Researcher: The target is large ribosomal subunit protein uL29 from Candidatus Uhrbacteria, and the binder is a nanobody.

Target sequence: MKGKELATATSQELSQMLMQQQAELRTFQSQLASNQLSNVRAVRKVRKQIARIQTFLSKKKVTPTTVV

Starting design: QVQLVESGGGSVQAGGSLRLSCVASGDTIFLYVLGWFRQAPGKEREGVAALSRVLDDTYYADSVKGRFTVSLDNAKNTVYLQMNSLKPEDTALYYCAAARNLLGPFDSVGGYDYWGQGTQVTVSA

Backbone model:
């Protein structure tokens, strides 16, 4: 998803997207470890998307972002 | 809450073209995969094309590769299916579908959370 789409999202929406995509990343990593992931690019693409979401979330929140 | 509304179906001669549109409304930012399915009379619903917004990947059924193109206009929340070189066997009810997950299978009905009502495409010889 591109920056224009993320810029229109609320901080609540961005937080929900972040949680969901972090869960999907764990699924991709498990599939990669068991040699079941056919789209090996998926891990890198999801990591990039998570980083974008965190960037936009930081711009919208006054309080510090929780790092995991 | 997501609603999908298809349009652009109709009748066309073999070799012709149609463009289907599917307008999404509601909580559309969480729709990570958008797809097109079709169901001919007496047949099971089959996957035609799909697009992942996060992975920037597309899927096409072998029977439509090179003839159909899926695309997305994010500003309008509209997914398109451009159908070229249409054949009588492409005659079917075409459905738009959307999923909240990132992984496929993109061609499986069970992988999609939201469905439109369908738009009829009829290709005459």
């Amino acid at each position: 998803m591109k920056g224009k789409e993320l810029a229109t999202a609320t901080s609540q929406e961005l937080s929900q997207m972040l949680m969901q995509q972090q869960a999907e990343l764990r699924t991709f990593q498990s599939q990669l470890a068991s040699n079941q992931l056919s789209n090996v690019r998926a891990v890198r693409k999801v990591r990039k998307q998570i980083a974008r979401i965190q960037t936009f979330l930081s711009k919208k929140k006054v309080t510090p972002t929780t790092v995991v | 809450q997501v609603q999908l509304v298809e349009s652009g179906g109709g009748s066309v001669q073999a070799g012709g073209s149609l463009r289907l549109s599917c307008v999404a409304s509601g909580d559309t930012i969480f729709l990570y995969v958008l797809g097109w399915f079709r169901q001919a009379p007496g047949k099971e619903r089959e996957g035609v094309a799909a697009l992942s917004r996060v992975l920037d990947d597309t899927y096409y059924a072998d029977s439509v590769k090179g003839r159909f193109t899926v695309s997305l206009d994010n500003a309008k929340n509209t997914v398109y299916l451009q159908m070229n070189s249409l054949k009588p066997e492409d005659t079917a009810l075409y459905y738009c579908a959307a999923a909240r997950n990132l992984l496929g299978p993109f061609d499986s009905v069970g992988g999609y959370d939201y469905w439109g009502q369908g738009t009829q495409v009829t290709v005459s010889a």

How does the nanobody sit?

Modeller: All structures and binding effects here are computed, not measured. Numbering is sequential along each chain, without an antibody scheme.

The binder's three CDR loops meet a largely helical surface. In CDR1, Ile29, Phe30 and Tyr32 cover the target's Met1, Met17 and their neighbours. In CDR2, Arg53 holds the target's Met1 and Glu5, while Val54, Leu55 and Asp57 reach its stretch from Asn39 to Gln49. In CDR3, Arg100 meets the target's Gln20, and Leu102 and Leu103 lie around its Phe28. Framework Asn74 touches the target's Glu5.

Researcher: What do Asp57→Glu in CDR2 and Leu102→Val in CDR3 do?

Modeller: Predicted binding is essentially unchanged, so the starting design stays. Glu57 keeps the salt bridge to the target's Lys45 but loses the hydrogen bond to its Asn39. The shorter Val102 trades the target's Phe28 and Val46 for Gln21, staying against Glu24. Binder residues 102 and 103 gain backbone hydrogen bonds with that glutamate, while Asn74 leaves the target's Glu5. Gains and losses may cancel.

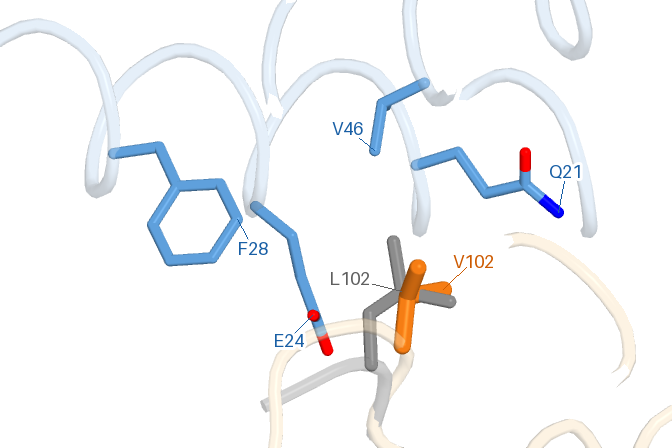
Leu102→Val beside the target's Gln21, Glu24, Phe28 and Val46, with the old side chain gray, the new one orange and target residues blue. These views use one predicted model apiece and draw its polar contacts as dashes; some don't hold up in repeat predictions, and the text doesn't count them.

Researcher: And Val54→Ile and Asp56→Glu in CDR2, with Leu103→His in CDR3?

Modeller: These are predicted to strengthen binding, making this the best design so far. Ile54 keeps the target's Gln49 and also reaches its Met1 and Gln21, though the binder's Ile29 loses Met1. Glu56 forms a salt bridge with the target's Arg52, where the shorter aspartate had no lasting partner. His103 gives up leucine's contact with the target's Phe28 but keeps Thr27, hydrogen-bonds to Glu24 and makes a backbone hydrogen bond with Gln31. Any of the three could contribute.

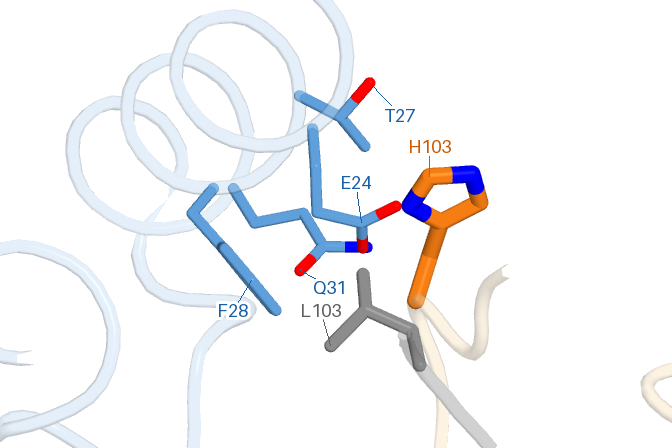
Leu103→His with the target's Glu24, Thr27, Phe28 and Gln31.

Researcher: From there, what about Ile29→Arg in CDR1, plus Leu102→Val and Gly104→Leu in CDR3?

Modeller: The modelled interaction gets much weaker, and the binder has no reliable placement. Ile29 lay against the target's Ala9 and Met17, a nonpolar spot that may suit arginine poorly. Leu102 only grazed the target's Glu24 and Phe28, and Gly104 its Gln31. Replacing glycine could also restrict the loop, but the effects cannot be separated.

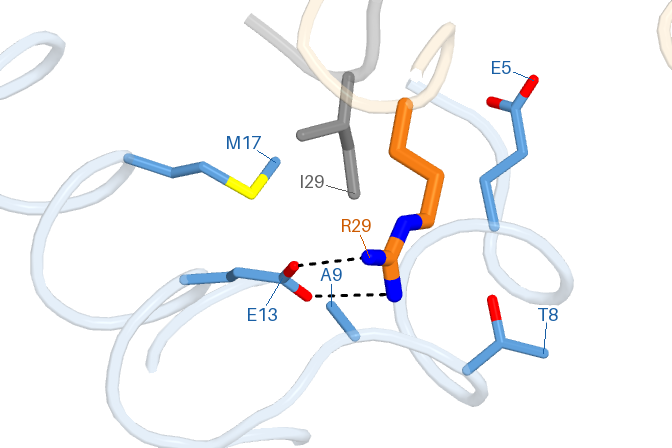
Ile29→Arg with the target's Glu5, Thr8, Ala9, Glu13 and Met17.

Researcher: How do Arg53→Tyr and Tyr59→Ser, both in CDR2, fare?

Modeller: They are expected to hurt badly, and the variant's position is uncertain. Arg53 rested on the target's Met1, paired backbones with it and formed a salt bridge to Glu5, which tyrosine cannot do. Tyr59 only brushed the target's Asn39, so I suspect the arginine's loss, without proof.

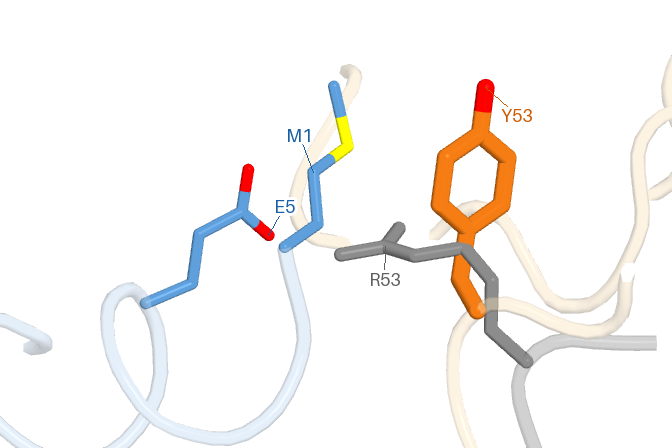
Arg53→Tyr with the target's Met1 and Glu5.

Researcher: What about Leu55→Ile alone, in CDR2?

Modeller: It is predicted to diminish binding. Leu55 nestled against the target's Ala42 and Lys45, while Ile55 has no trustworthy contacts to compare. Isoleucine is similarly hydrophobic but branches nearer the backbone, so shape probably matters here.

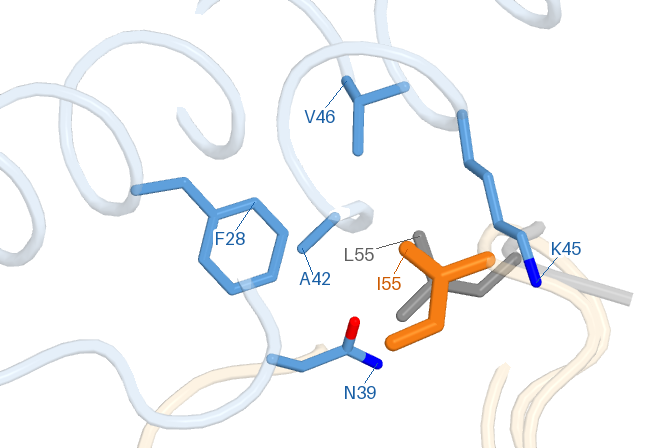
Leu55→Ile with the target's Phe28, Asn39, Ala42, Lys45 and Val46.

Researcher: And Leu55→Val and Asp57→Tyr in CDR2, with His103→Thr in CDR3?

Modeller: The modelled interaction gets weaker, with no dependable arrangement. Valine branches early, like isoleucine. Tyrosine removes the charge Asp57 offered the target's Lys45, and threonine may be too short for His103's hydrogen bond to the target's Glu24. Each is a possible cause.

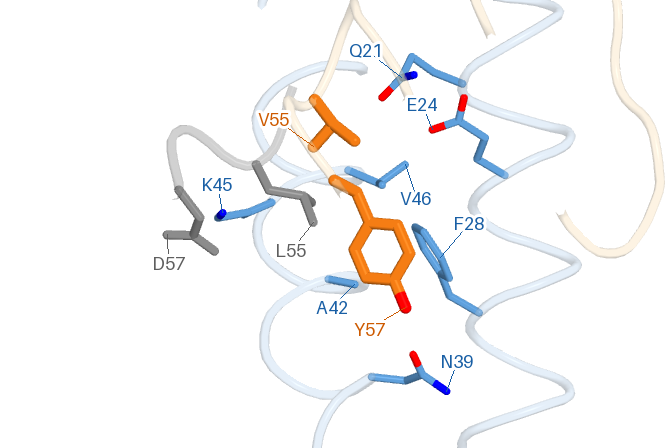
Leu55→Val and Asp57→Tyr with the target's Gln21, Glu24, Phe28, Asn39, Ala42, Lys45 and Val46.

Researcher: What does Tyr32→Ile do in CDR1?

Modeller: This mutation is predicted to weaken binding, and the complex is poorly defined. Tyr32 lay against the target's Met1, Met17 and Gln20 and hydrogen-bonded to that glutamine. Isoleucine offers neither a broad ring nor a hydroxyl, which may explain the loss.

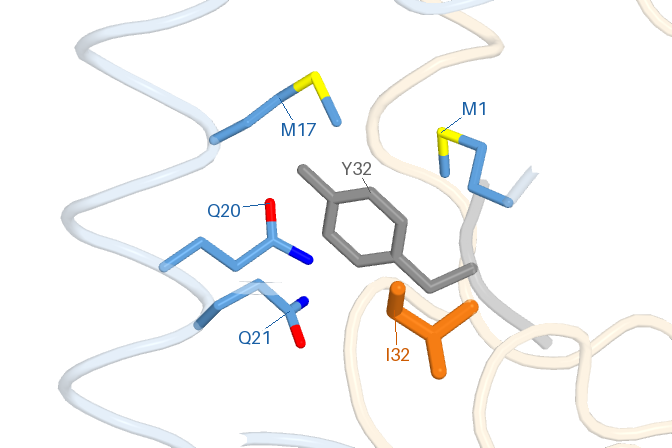
Tyr32→Ile with the target's Met1, Met17, Gln20 and Gln21.

Researcher: And Tyr32→Arg at the same position?

Modeller: Predicted binding diminishes sharply, again without a reliable structure. Arginine can donate hydrogen bonds, but a flexible, charged side chain is probably a poor substitute for a ring against the target's methionines.

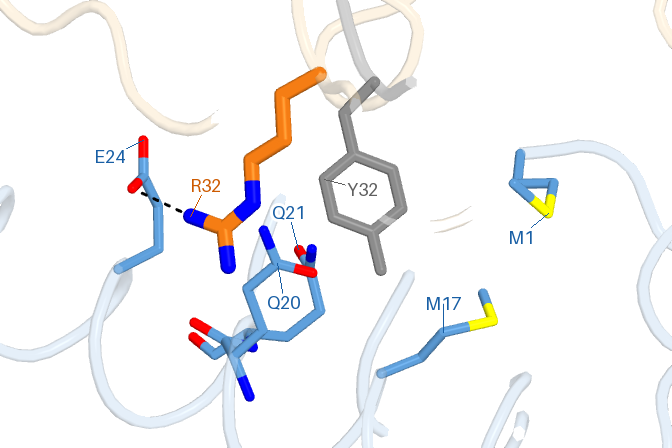
Tyr32→Arg with the target's Met1, Met17, Gln20, Gln21 and Glu24.

Researcher: What about Tyr32→His, with Gly104→Ile in CDR3?

Modeller: The pair is expected to hurt, and the binding geometry is unresolved. Histidine's smaller, more polar ring may not span the target's methionines and Gln20. That fits the other replacements of Tyr32, although added bulk at binder position 104 could also be responsible.

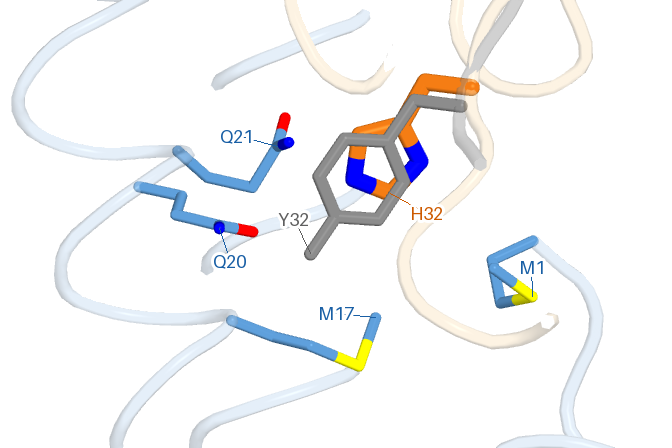
Tyr32→His with the target's Met1, Met17, Gln20 and Gln21.

Researcher: How about Phe30→Tyr in CDR1 with Tyr59→Ser in CDR2?

Modeller: Together they are predicted to weaken binding. Tyr30 preserves phenylalanine's contacts with the target's Glu13, Gln16 and Met17 and adds a hydrogen bond to Gln16. Ser59 loses tyrosine's light touch on the target's Asn39. These contacts do not readily explain the decline.

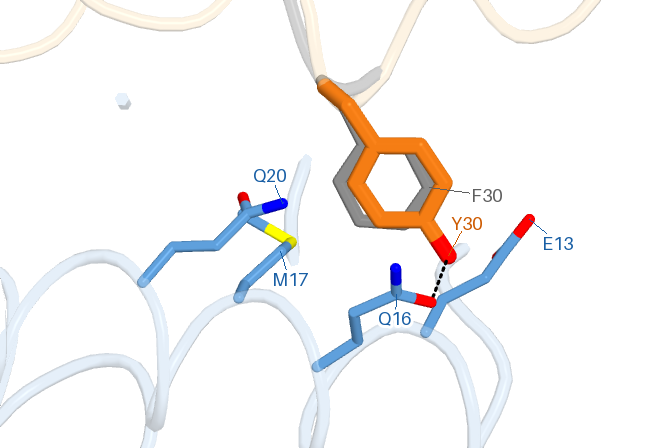
Phe30→Tyr with the target's Glu13, Gln16, Met17 and Gln20.

Researcher: What happens with Ile54→Tyr, Glu56→Asp and Asp57→Arg, all in CDR2?

Modeller: The modelled interaction gets far weaker, with no credible docking. Tyrosine may crowd the space Ile54 filled among the target's Met1, Gln21 and Gln49. Asp56 may fall short of the target's Arg52, and Arg57 puts a positive charge where an acid paired with its Lys45.

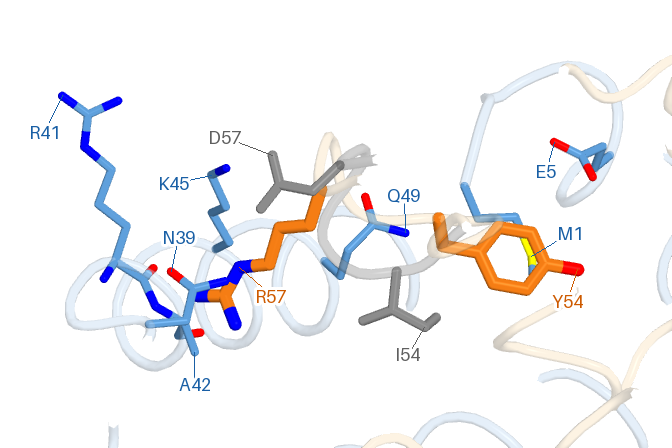
Ile54→Tyr and Asp57→Arg, laid onto the earlier design's pose, with the target's Met1, Glu5, Asn39, Arg41, Ala42, Lys45 and Gln49.

Researcher: And Phe30→Arg in CDR1 with Leu55→Pro in CDR2?

Modeller: They are predicted to diminish binding greatly, leaving the binder's orientation in doubt. Arginine removes the ring that covered the target's Glu13, Gln16 and Met17. Proline removes the leucine beside its Ala42 and Lys45 and constrains the backbone. Either could be costly.

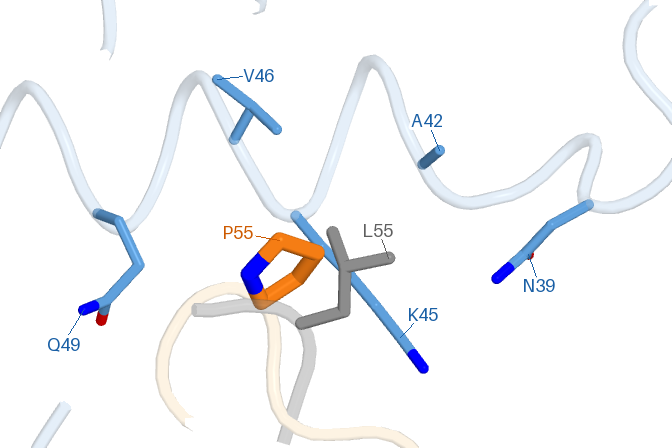
Leu55→Pro, laid onto the earlier design's pose, with the target's Asn39, Ala42, Lys45, Val46 and Gln49.

Researcher: What does Arg100→Lys do in CDR3?

Modeller: It is expected to make little difference, so the best design so far stands. Arg100 only skimmed the target's Gln16 and Gln20, and Lys100 has no persistent contact. The arginine seems to contribute little.

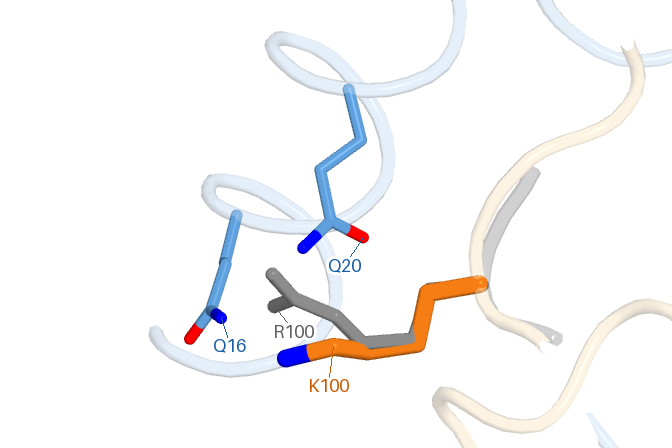
Arg100→Lys with the target's Gln16 and Gln20.

Researcher: How do Asp27→Asn in CDR1 and Ile54→Leu in CDR2 compare?

Modeller: Predicted binding weakens. Binder position 27 makes no stable contact either way. Leu54 keeps the target's Gln21 and Gln49 but exchanges Met1 for Val46. The binder's Tyr32 gains the target's Gln21, while Ile29 loses the target's Ala9 and Asp57 its bond to Asn39. Leucine may shift the fit, though it is not tested alone.

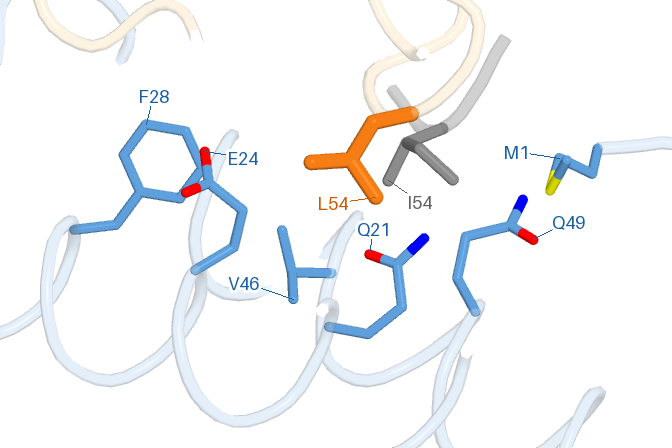
Ile54→Leu with the target's Met1, Gln21, Glu24, Phe28, Val46 and Gln49.

Researcher: What about Asp57→Glu in CDR2 with Arg100→Thr in CDR3?

Modeller: This pair is predicted to boost binding greatly and becomes the best design so far. Glu57 retains both the hydrogen bond to the target's Asn39 and the salt bridge to Lys45, and now also lies against that lysine. Thr100 just brushes the target's Glu24, instead of Gln16 and Gln20. Shedding a long, little-used cation may help, but these modest contact changes do not fully explain the gain, and neither mutation is isolated.

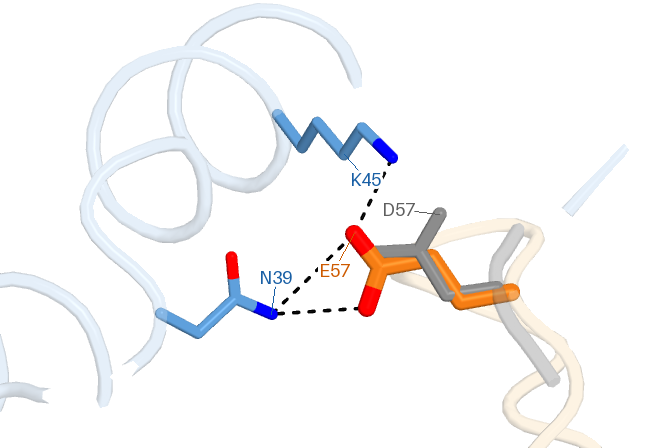
Asp57→Glu with the target's Asn39 and Lys45.

Researcher: On that design, what do Ile29→Tyr in CDR1 and Arg53→Leu in CDR2 do?

Modeller: They are expected to hurt severely, and no convincing complex emerges. Tyrosine adds bulk where Ile29 touched the target's Glu13. Leucine cannot keep Arg53's salt bridge to the target's Glu5, a loss shared with the Arg53→Tyr variant, though both carry a second mutation.

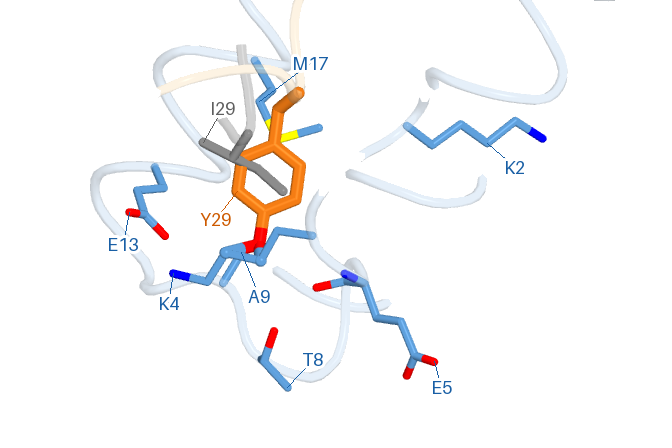
Ile29→Tyr with the target's Lys2, Lys4, Glu5, Thr8, Ala9, Glu13 and Met17.

Researcher: And Leu102→Val by itself, in CDR3?

Modeller: The modelled interaction gets stronger, so valine is kept. Like leucine, it rests on the target's Glu24 and Phe28 and makes a backbone hydrogen bond with Glu24. The binder's His103 now gains a backbone hydrogen bond with that glutamate too, so the smaller side chain may let the loop settle better. Earlier variants containing Val102 show no predicted gain, but their backgrounds and accompanying mutations differ.

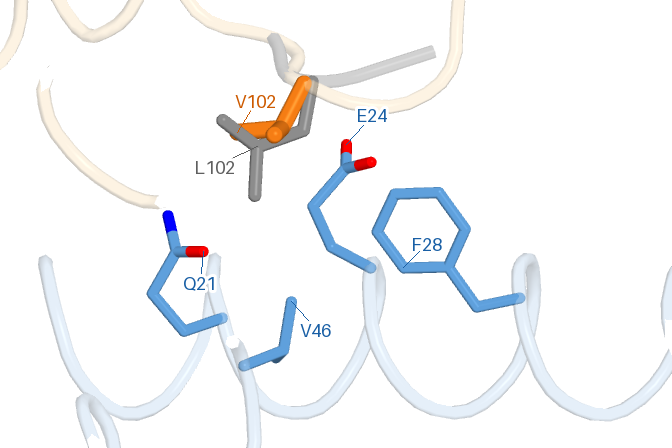
Leu102→Val with the target's Gln21, Glu24, Phe28 and Val46.

Researcher: Which design comes out best overall?

Modeller: That last variant, carrying Val54→Ile, Asp56→Glu, Asp57→Glu, Arg100→Thr, Leu102→Val and Leu103→His. It is predicted to bind far more strongly than the starting design, with a confidently modelled interface.

Final design: QVQLVESGGGSVQAGGSLRLSCVASGDTIFLYVLGWFRQAPGKEREGVAALSRILEETYYADSVKGRFTVSLDNAKNTVYLQMNSLKPEDTALYYCAAATNVHGPFDSVGGYDYWGQGTQVTVSA

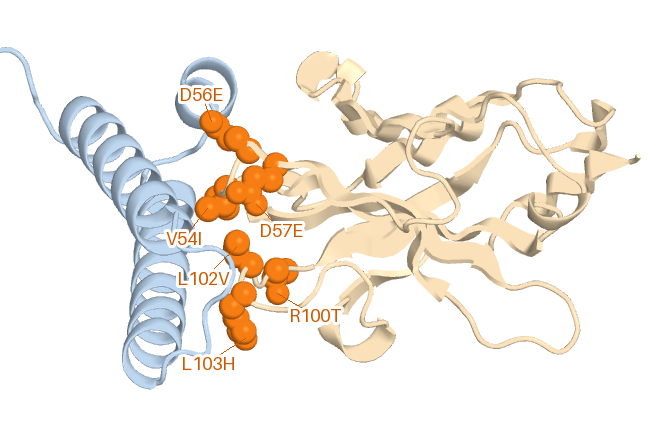
The final complex, with the target pale blue, the binder pale orange and side chains that differ from the start as orange spheres.

Researcher: So what does this target want from a binder?

Modeller: In CDR1, the predictions favor hydrophobic Ile29 and Phe30 around the target's Met17, and Tyr32 covering both its Met1 and Met17 while hydrogen-bonding to Gln20.

In CDR2, they favor matched charges: Arg53 facing the target's Glu5, Glu56 facing its Lys2 and Arg52, and Glu57 reaching its Lys45 and Asn39. Between these, Ile54 fits among the target's Met1, Gln21 and Gln49, and Leu55 against its Ala42 and Lys45.

In CDR3, they favor compact Val102 and polar His103, both against the target's Phe28 and hydrogen-bonded to its Glu24, with small, neutral Thr100 nearby.

The clearest things to avoid, from single mutations, are isoleucine at binder position 55 and isoleucine or arginine at 32. Combined mutations suggest, less firmly, avoiding arginine at 29 or 30, bulk at 104, and loss of the charges at 53 and 57.